The target was a bacterial DUF4258 domain-containing protein, and the binder was a nanobody (VHH).

Target sequence: MQRVIVTDHARKRLYDLRQDRISVNDIEAAAHEIPGHIPTATRFRGFVARSGRVFDLVIKDIATGRLVITIIGK

Starting nanobody: EVQLVESGGGVVQPGGSLRLSCAASGFTVSEYAMAWYRQAAGIERELIASIDSGGDANYVDSVKGRFTISRDNSENTMYLQMNSLRAEDTGLYYCARLFSVYPPRSYWGQGTLVTVSS

A model of the two together, with the target as the first chain:
Amino acid sequence: MQRVIVTDHARKRLYDLRQDRISVNDIEAAAHEIPGHIPTATRFRGFVARSGRVFDLVIKDIATGRLVITIIGK
Amino acid sequence: EVQLVESGGGVVQPGGSLRLSCAASGFTVSEYAMAWYRQAAGIERELIASIDSGGDANYVDSVKGRFTISRDNSENTMYLQMNSLRAEDTGLYYCARLFSVYPPRSYWGQGTLVTVSS
């Protein structure tokens, strides 16, 4: 299973979104489901957290794993 | 049953064009994010283009300006227009329906081969 790496920027965004609404588990599950190799920072839209809240991810694959650059809550 | 069938691959010369088709059944293409991936020999499948349910397209740098993703909702089909083809574009091209709900799940076609050579 590819390692998901959450940046400091994304961690600050996650705090602002409150954990009960969008959790680290929601972020990791969504990132794991993006198929294939993602060579440049790419926004994927429309994930639904367990809470029902909709969010987007910006991710990029690097040598050490899948980097979550930022999260956009809706 | 969700099914994706790619077609339109073939052999072309550098600088040539091809249009790939991804015929979908078991779901409506406009309701899901969809994407094209490319797999060259010895390399993991790589995202090259995507289109979200609202019709917004995204491209990796290596294909920007040369490839255009689109869909035709009346035909329930996604397309990839590939122009100015290069040898490095050679590979198997897969279409995918991307996840939409928790837990997310993606579906793939069988792939269509594109060979760019003299």

The site ran from the target's helical residue E33, through a loop spanning I34 to A41, and along a strand from T42 to V48, with R50 just beyond. Residues are numbered sequentially along each chain, without an antibody numbering scheme. All structures and outcomes here were computed, and none was measured in a lab.

## Mutant 1: P104->H + S106->K

The starting nanobody had no reliably predicted position on the target, so no contacts could be assigned to its CDR3 residues P104 and S106. Under P104->H + S106->K, predicted affinity hardly moved. Removing a rigid proline and adding a positive charge left the placement unresolved, and the start remained the best design so far.

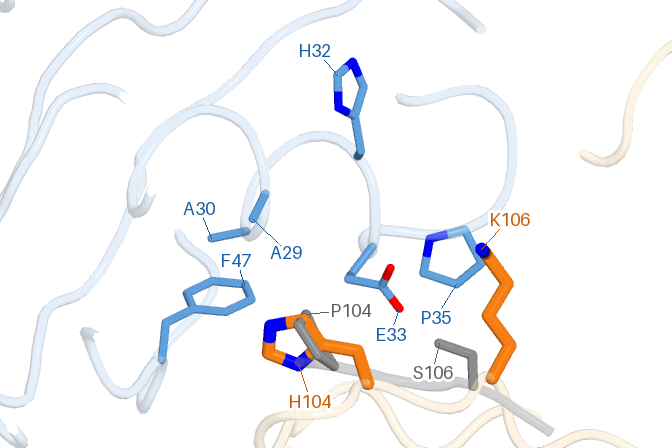
P104->H + S106->K, with old side chains gray, new ones orange, and target residues, including H32, E33 and P35, blue. Only one of the repeated predictions is pictured each time, with dashes for its possible hydrogen bonds; some don't hold up in repeat predictions, and the text doesn't count them.

## Mutant 2: L98->F + Y102->W

These edits put larger aromatic side chains at two CDR3 positions with no known partners. The sequence containing them was predicted to bind more loosely. Its placement was also uncertain, so contacts could not explain the loss.

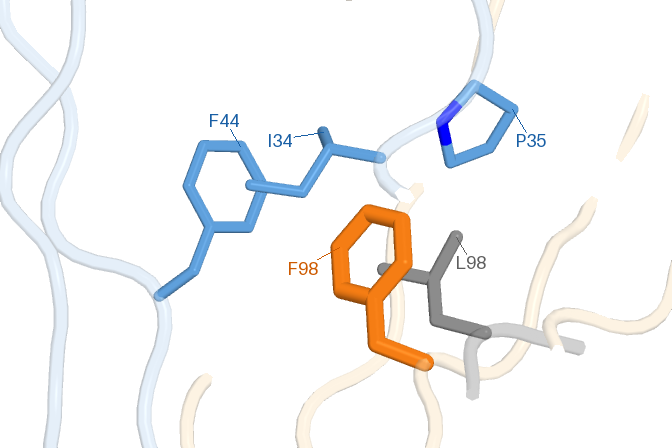
L98->F beside target I34, P35 and F44.

## Mutant 3: D52->I + L98->Y + F99->I + Y102->K

This mutant removed an acid from CDR2 and replaced three CDR3 residues, none with established contacts. Computationally, it bound unfavorably compared with the best design so far. No dependable binding geometry emerged, and the decline could not be traced to any one edit.

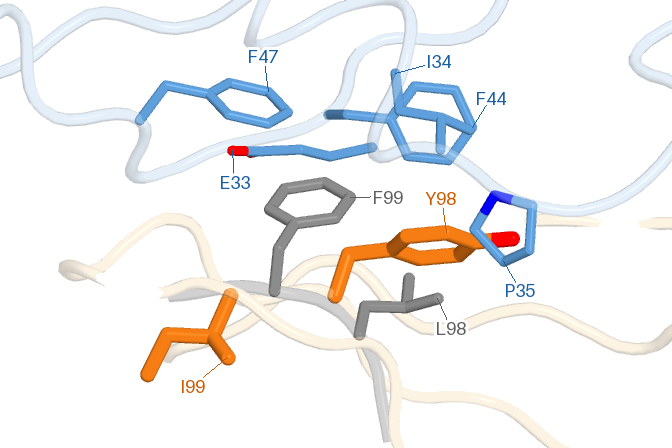
L98->Y + F99->I with target E33, I34, P35, F44 and F47.

## Mutant 4: P103->Y

A tyrosine replaced CDR3 residue P103, whose partners were unknown. Given this edit, the model expected essentially unaltered binding. A freer backbone and a new aromatic ring did not settle the nanobody on the target.

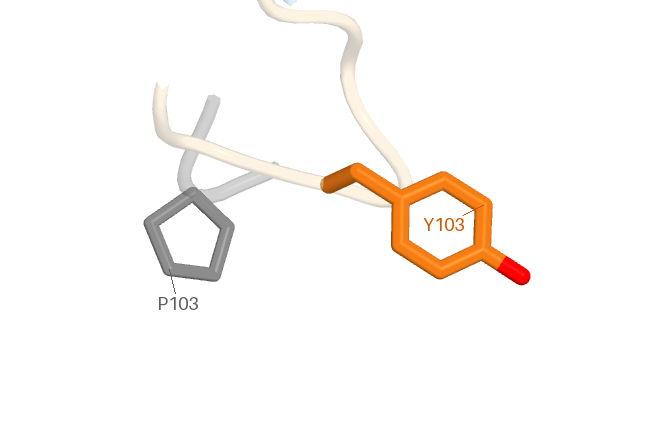
P103->Y, with the old binder laid onto the new pose and no target residue near enough to draw.

## Mutant 5: Y102->V

The binder's Y102, still without a defined contact, became a small, branched valine. Under Y102->V, predicted affinity stayed about level. The valine made no consistent contact with the target, which may be why it added nothing.

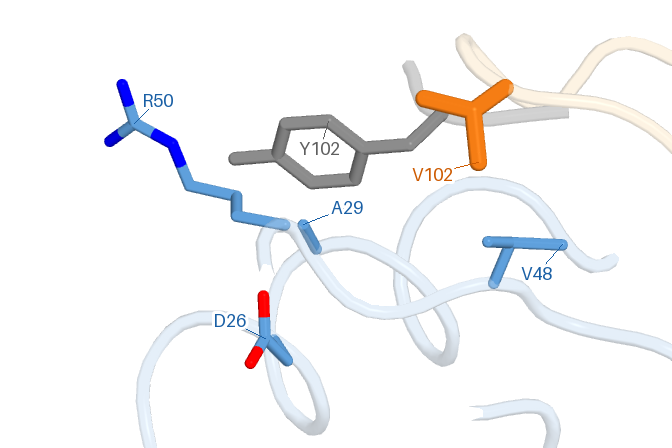
Y102->V with target D26, A29, V48 and R50.

## Mutant 6: Y102->M + S106->P

A flexible methionine and a backbone-restricting proline replaced two CDR3 residues with no assigned partners. The resulting sequence was predicted to bind about as tightly as the start. Where it sat on the target remained unclear.

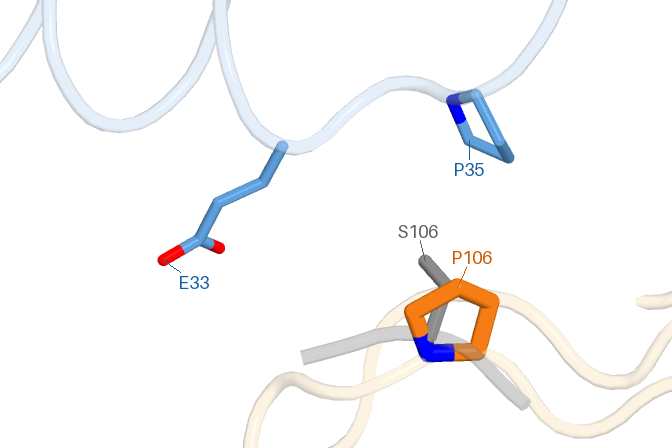
S106->P near target E33 and P35.

## Mutant 7: Y102->E

This edit put a negative charge in place of the same unplaced CDR3 tyrosine. Computationally, the binder carrying it bound comparably to the best design so far, which was still the start. Its placement stayed uncertain, but tolerance of both valine and glutamate suggested that position 102 contributed little at this stage.

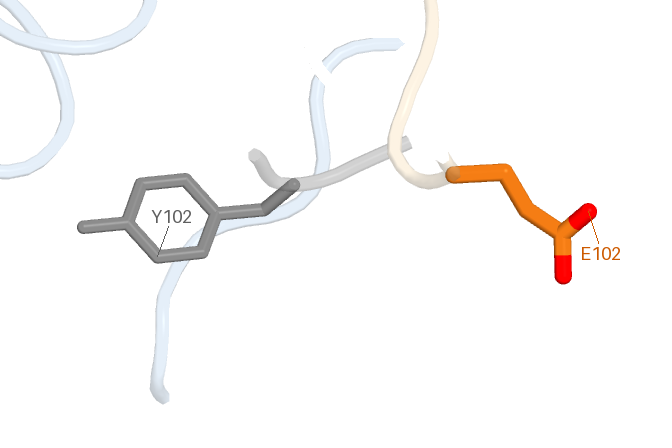
Y102->E, with the old binder overlaid on the new pose and no target residue within drawing range.

## Mutant 8: A33->F

In CDR1, the binder's A33 offered only a methyl group and had no identifiable partner. Given A33->F, the model expected improved binding. The new ring rested against target F44, on the strand.

Two phenyl rings can bury a broad nonpolar surface between them, and this probably supplied an anchor that alanine was too short to provide. Because the edit came alone, the gain could be credited to it, and it was carried forward.

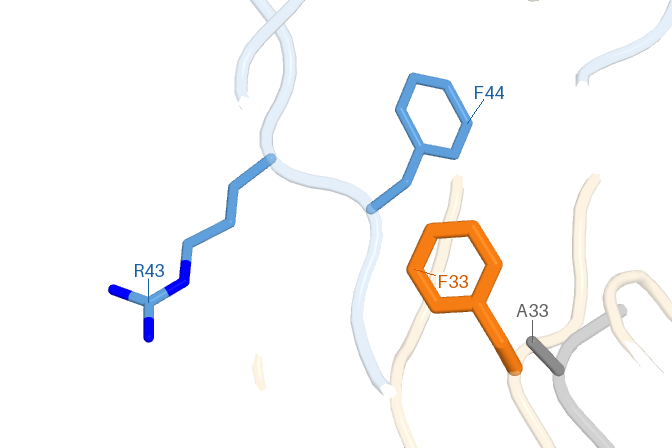
A33->F beside target R43 and F44.

## Mutant 9: S100->P + P104->L

In the F33 design, CDR3 residue S100 had no lasting contact, while P104 only grazed target E33. Under S100->P + P104->L, predicted affinity moved upward. The binder's P100 lay against target R45, and L104 made fuller contact with target E33.

Arginine and glutamate both have hydrocarbon stems on which nonpolar groups can rest. Moving the proline may also have shaped CDR3 to suit the site. Both edits were kept, although their shares of the gain could not be separated.

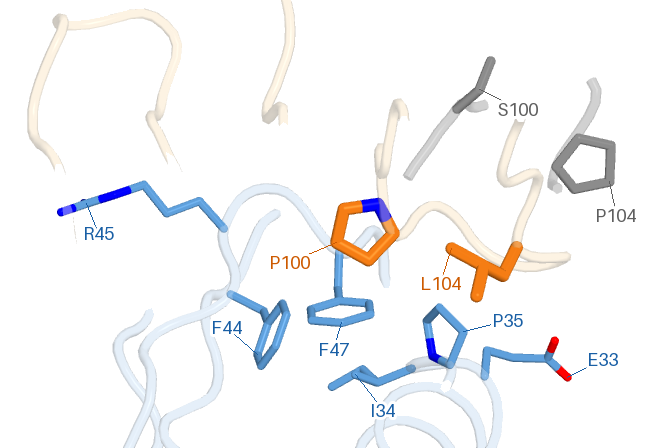
S100->P + P104->L, with the old binder laid onto the new pose, near target residues including E33, F44 and R45.

## Mutant 10: L98->I

The binder's L98, here changed to its isomer, had been touching target P35 and F44. The sequence containing L98->I was predicted to bind more loosely. Isoleucine kept P35 but lost F44, although the binder's framework L47 picked up that ring. Branching closer to the backbone probably fitted less well in this version of the loop, and leucine stayed.

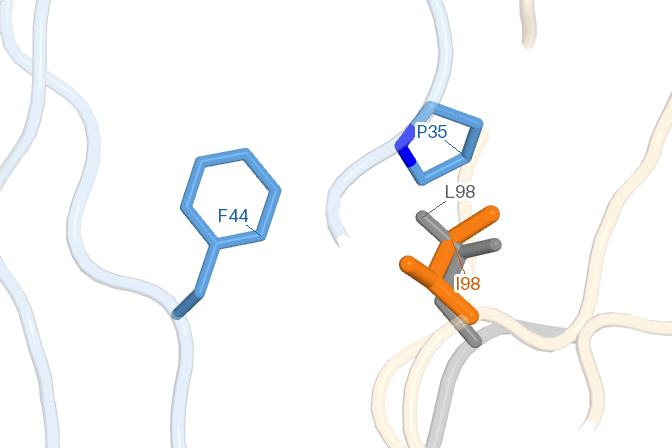
L98->I with target P35 and F44.

## Mutant 11: L104->I

The same exchange was made at the binder's L104, which leaned on target E33. Computationally, this mutant compared unfavorably with the best design so far. I104 held no stable contact with the target. Since the two residues are similarly hydrophobic, shape was the likely cause.

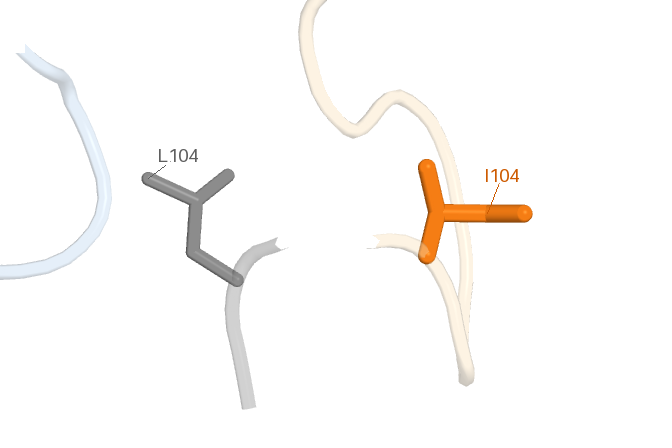
L104->I, with the old binder superposed on the new pose and no target residue close enough to show.

## Mutant 12: F33->Y + L98->M + V101->M + L104->A

Before these edits, the binder's F33 touched target F44, L98 met target P35 and F44, V101 brushed target G46 and V48, and L104 met target E33. Given all four, the model expected diminished binding.

Y33, M98 and A104 kept those partners, and Y33 added a hydrogen bond to the backbone of target R43, while M101 had no regular contact. The binder's L47 and D61 also gained packing against target F44 and T40, respectively. These contacts did not readily explain the decline, a reminder that added contacts need not improve a design.

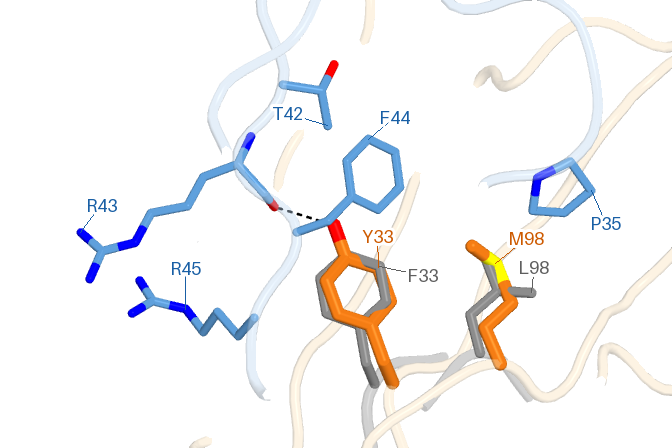
F33->Y + L98->M with target P35 and the strand from T42 to R45.

## Mutant 13: L98->V + P100->S

This pair shortened the binder's L98, which spanned target P35 and F44, and reverted P100, which rested on target R45. Under these edits, predicted affinity fell sharply.

V98 reached only P35, and S100 had no persistent partner. The binder's D61 lost a backbone hydrogen bond to target T40, while its L47 gained contact with target F44. Loosening CDR3 from neighbouring strand residues at once plausibly accounted for the size of the fall, though neither edit was tested alone.

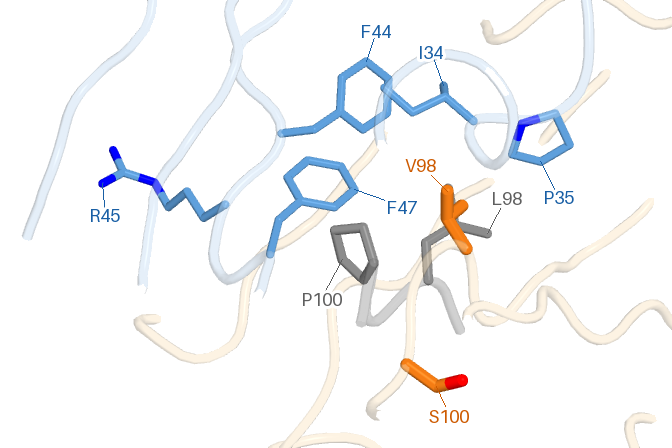
L98->V + P100->S among target I34, P35, F44, R45 and F47.

## Mutant 14: D52->E + V101->G

In CDR2, D52 lay against target R45 and formed a salt bridge with it, while CDR3 residue V101 skimmed target G46 and V48. The sequence containing D52->E + V101->G was predicted to bind more tightly.

E52 preserved both interactions with the arginine, and G101 had no consistent contact, so the cause was not evident. A longer acid might have eased the salt bridge, or glycine might have relaxed the loop next to P100. This became the best design so far.

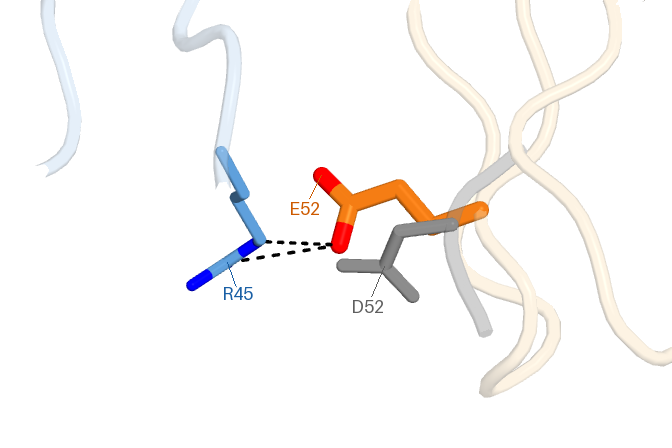
D52->E beside target R45.

## Mutant 15: E52->D + L98->I + F99->S + R105->F

At this point the binder's E52 paired with target R45, L98 touched only target P35, F99 covered target I34 and P35, and R105 had no regular partner. Computationally, the binder carrying these four edits bound favorably compared with the best design so far, and replaced it.

D52 kept the salt bridge, I98 reached both P35 and F44, and neither S99 nor F105 steadily engaged the target. Elsewhere, the binder's F33 gained target T42, and its N58 formed hydrogen bonds to target T42 and the A41 backbone, while its D61 lost the backbone bond to target T40.

The spread of changes suggested that the nanobody had shifted its seating. L98->I had been unfavorable alone, so either its fit depended on its neighbours or the other edits outweighed its cost.

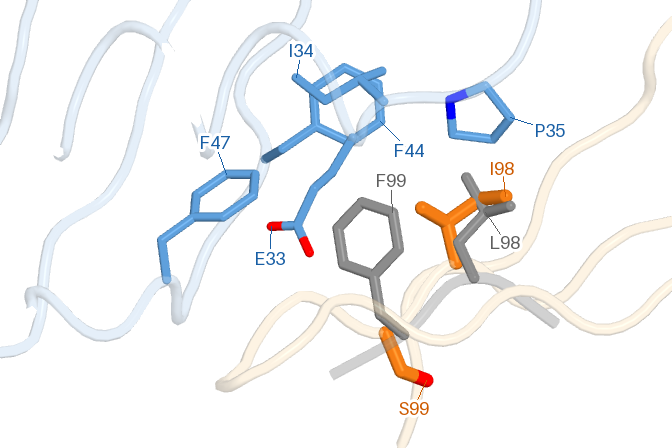
L98->I + F99->S with target E33, I34, P35, F44 and F47.

## Mutant 16: Y59->V + L104->I

CDR2 residue Y59 made only glancing contact with target T40. The binder's L104 by now nestled among target E33, I34, P35 and F47, with a backbone hydrogen bond to E33. Given Y59->V + L104->I, the model expected weaker binding.

V59 had no stable contact, and I104 lost I34, P35 and the hydrogen bond. The binder's N58 bonds and its F33 contact with target T42 also vanished, while its D56 gained a salt bridge to target R45 and its D61 returned to target T40. The result echoed L104->I alone, pointing again to leucine's shape, though Y59->V may have contributed. Neither edit was kept.

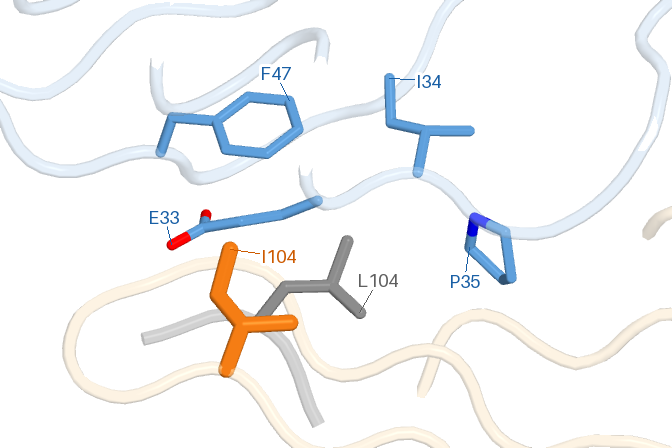
L104->I among target E33, I34, P35 and F47.

## The final design and what the target wanted

Mutant 15 was the best overall, with a confidently modelled interface and far better predicted binding than the start. It carried A33->F + L98->I + F99->S + S100->P + V101->G + P104->L + R105->F.

Final sequence: EVQLVESGGGVVQPGGSLRLSCAASGFTVSEYFMAWYRQAAGIERELIASIDSGGDANYVDSVKGRFTISRDNSENTMYLQMNSLRAEDTGLYYCARISPGYPLFSYWGQGTLVTVSS

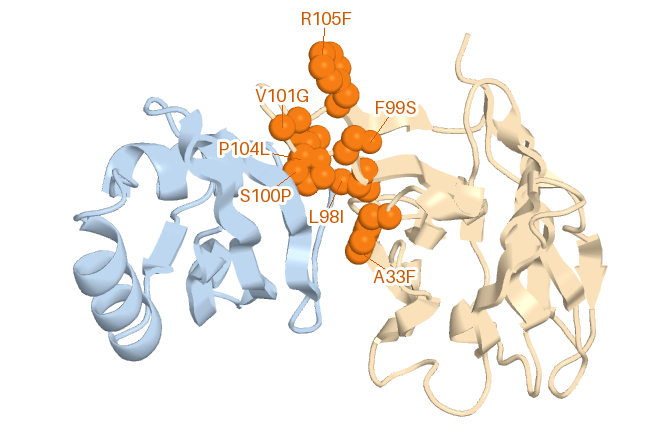
The final complex, with the target pale blue, the binder pale orange, and side chains that differ from the start as orange spheres.

The predictions favored well-shaped nonpolar cover over target P35, F44 and F47. On the binder, that meant phenylalanine at 33, leucine or isoleucine at 98 depending on context, proline at 100 against the strand, and leucine at 104. An acid at 52, either aspartate or glutamate, paired with target R45. In the final model, the binder's G101 bonded backbone to backbone with target G46, its Y102 touched target V48, and its N58 bonded to target A41 and T42.

The unedited framework held the target's loop. The binder's Y37 and W108 met target P35, its R45 and L47 formed backbone hydrogen bonds with target H37, and its V60 lay against target P39 and T40.

The predictions disfavored isoleucine at binder position 104 and, most strongly, valine at 98 combined with loss of P100. Aromatic residues at 98 appeared only in unfavorable combinations, and varying position 102 brought no predicted gain while the nanobody lacked an anchor on target F44.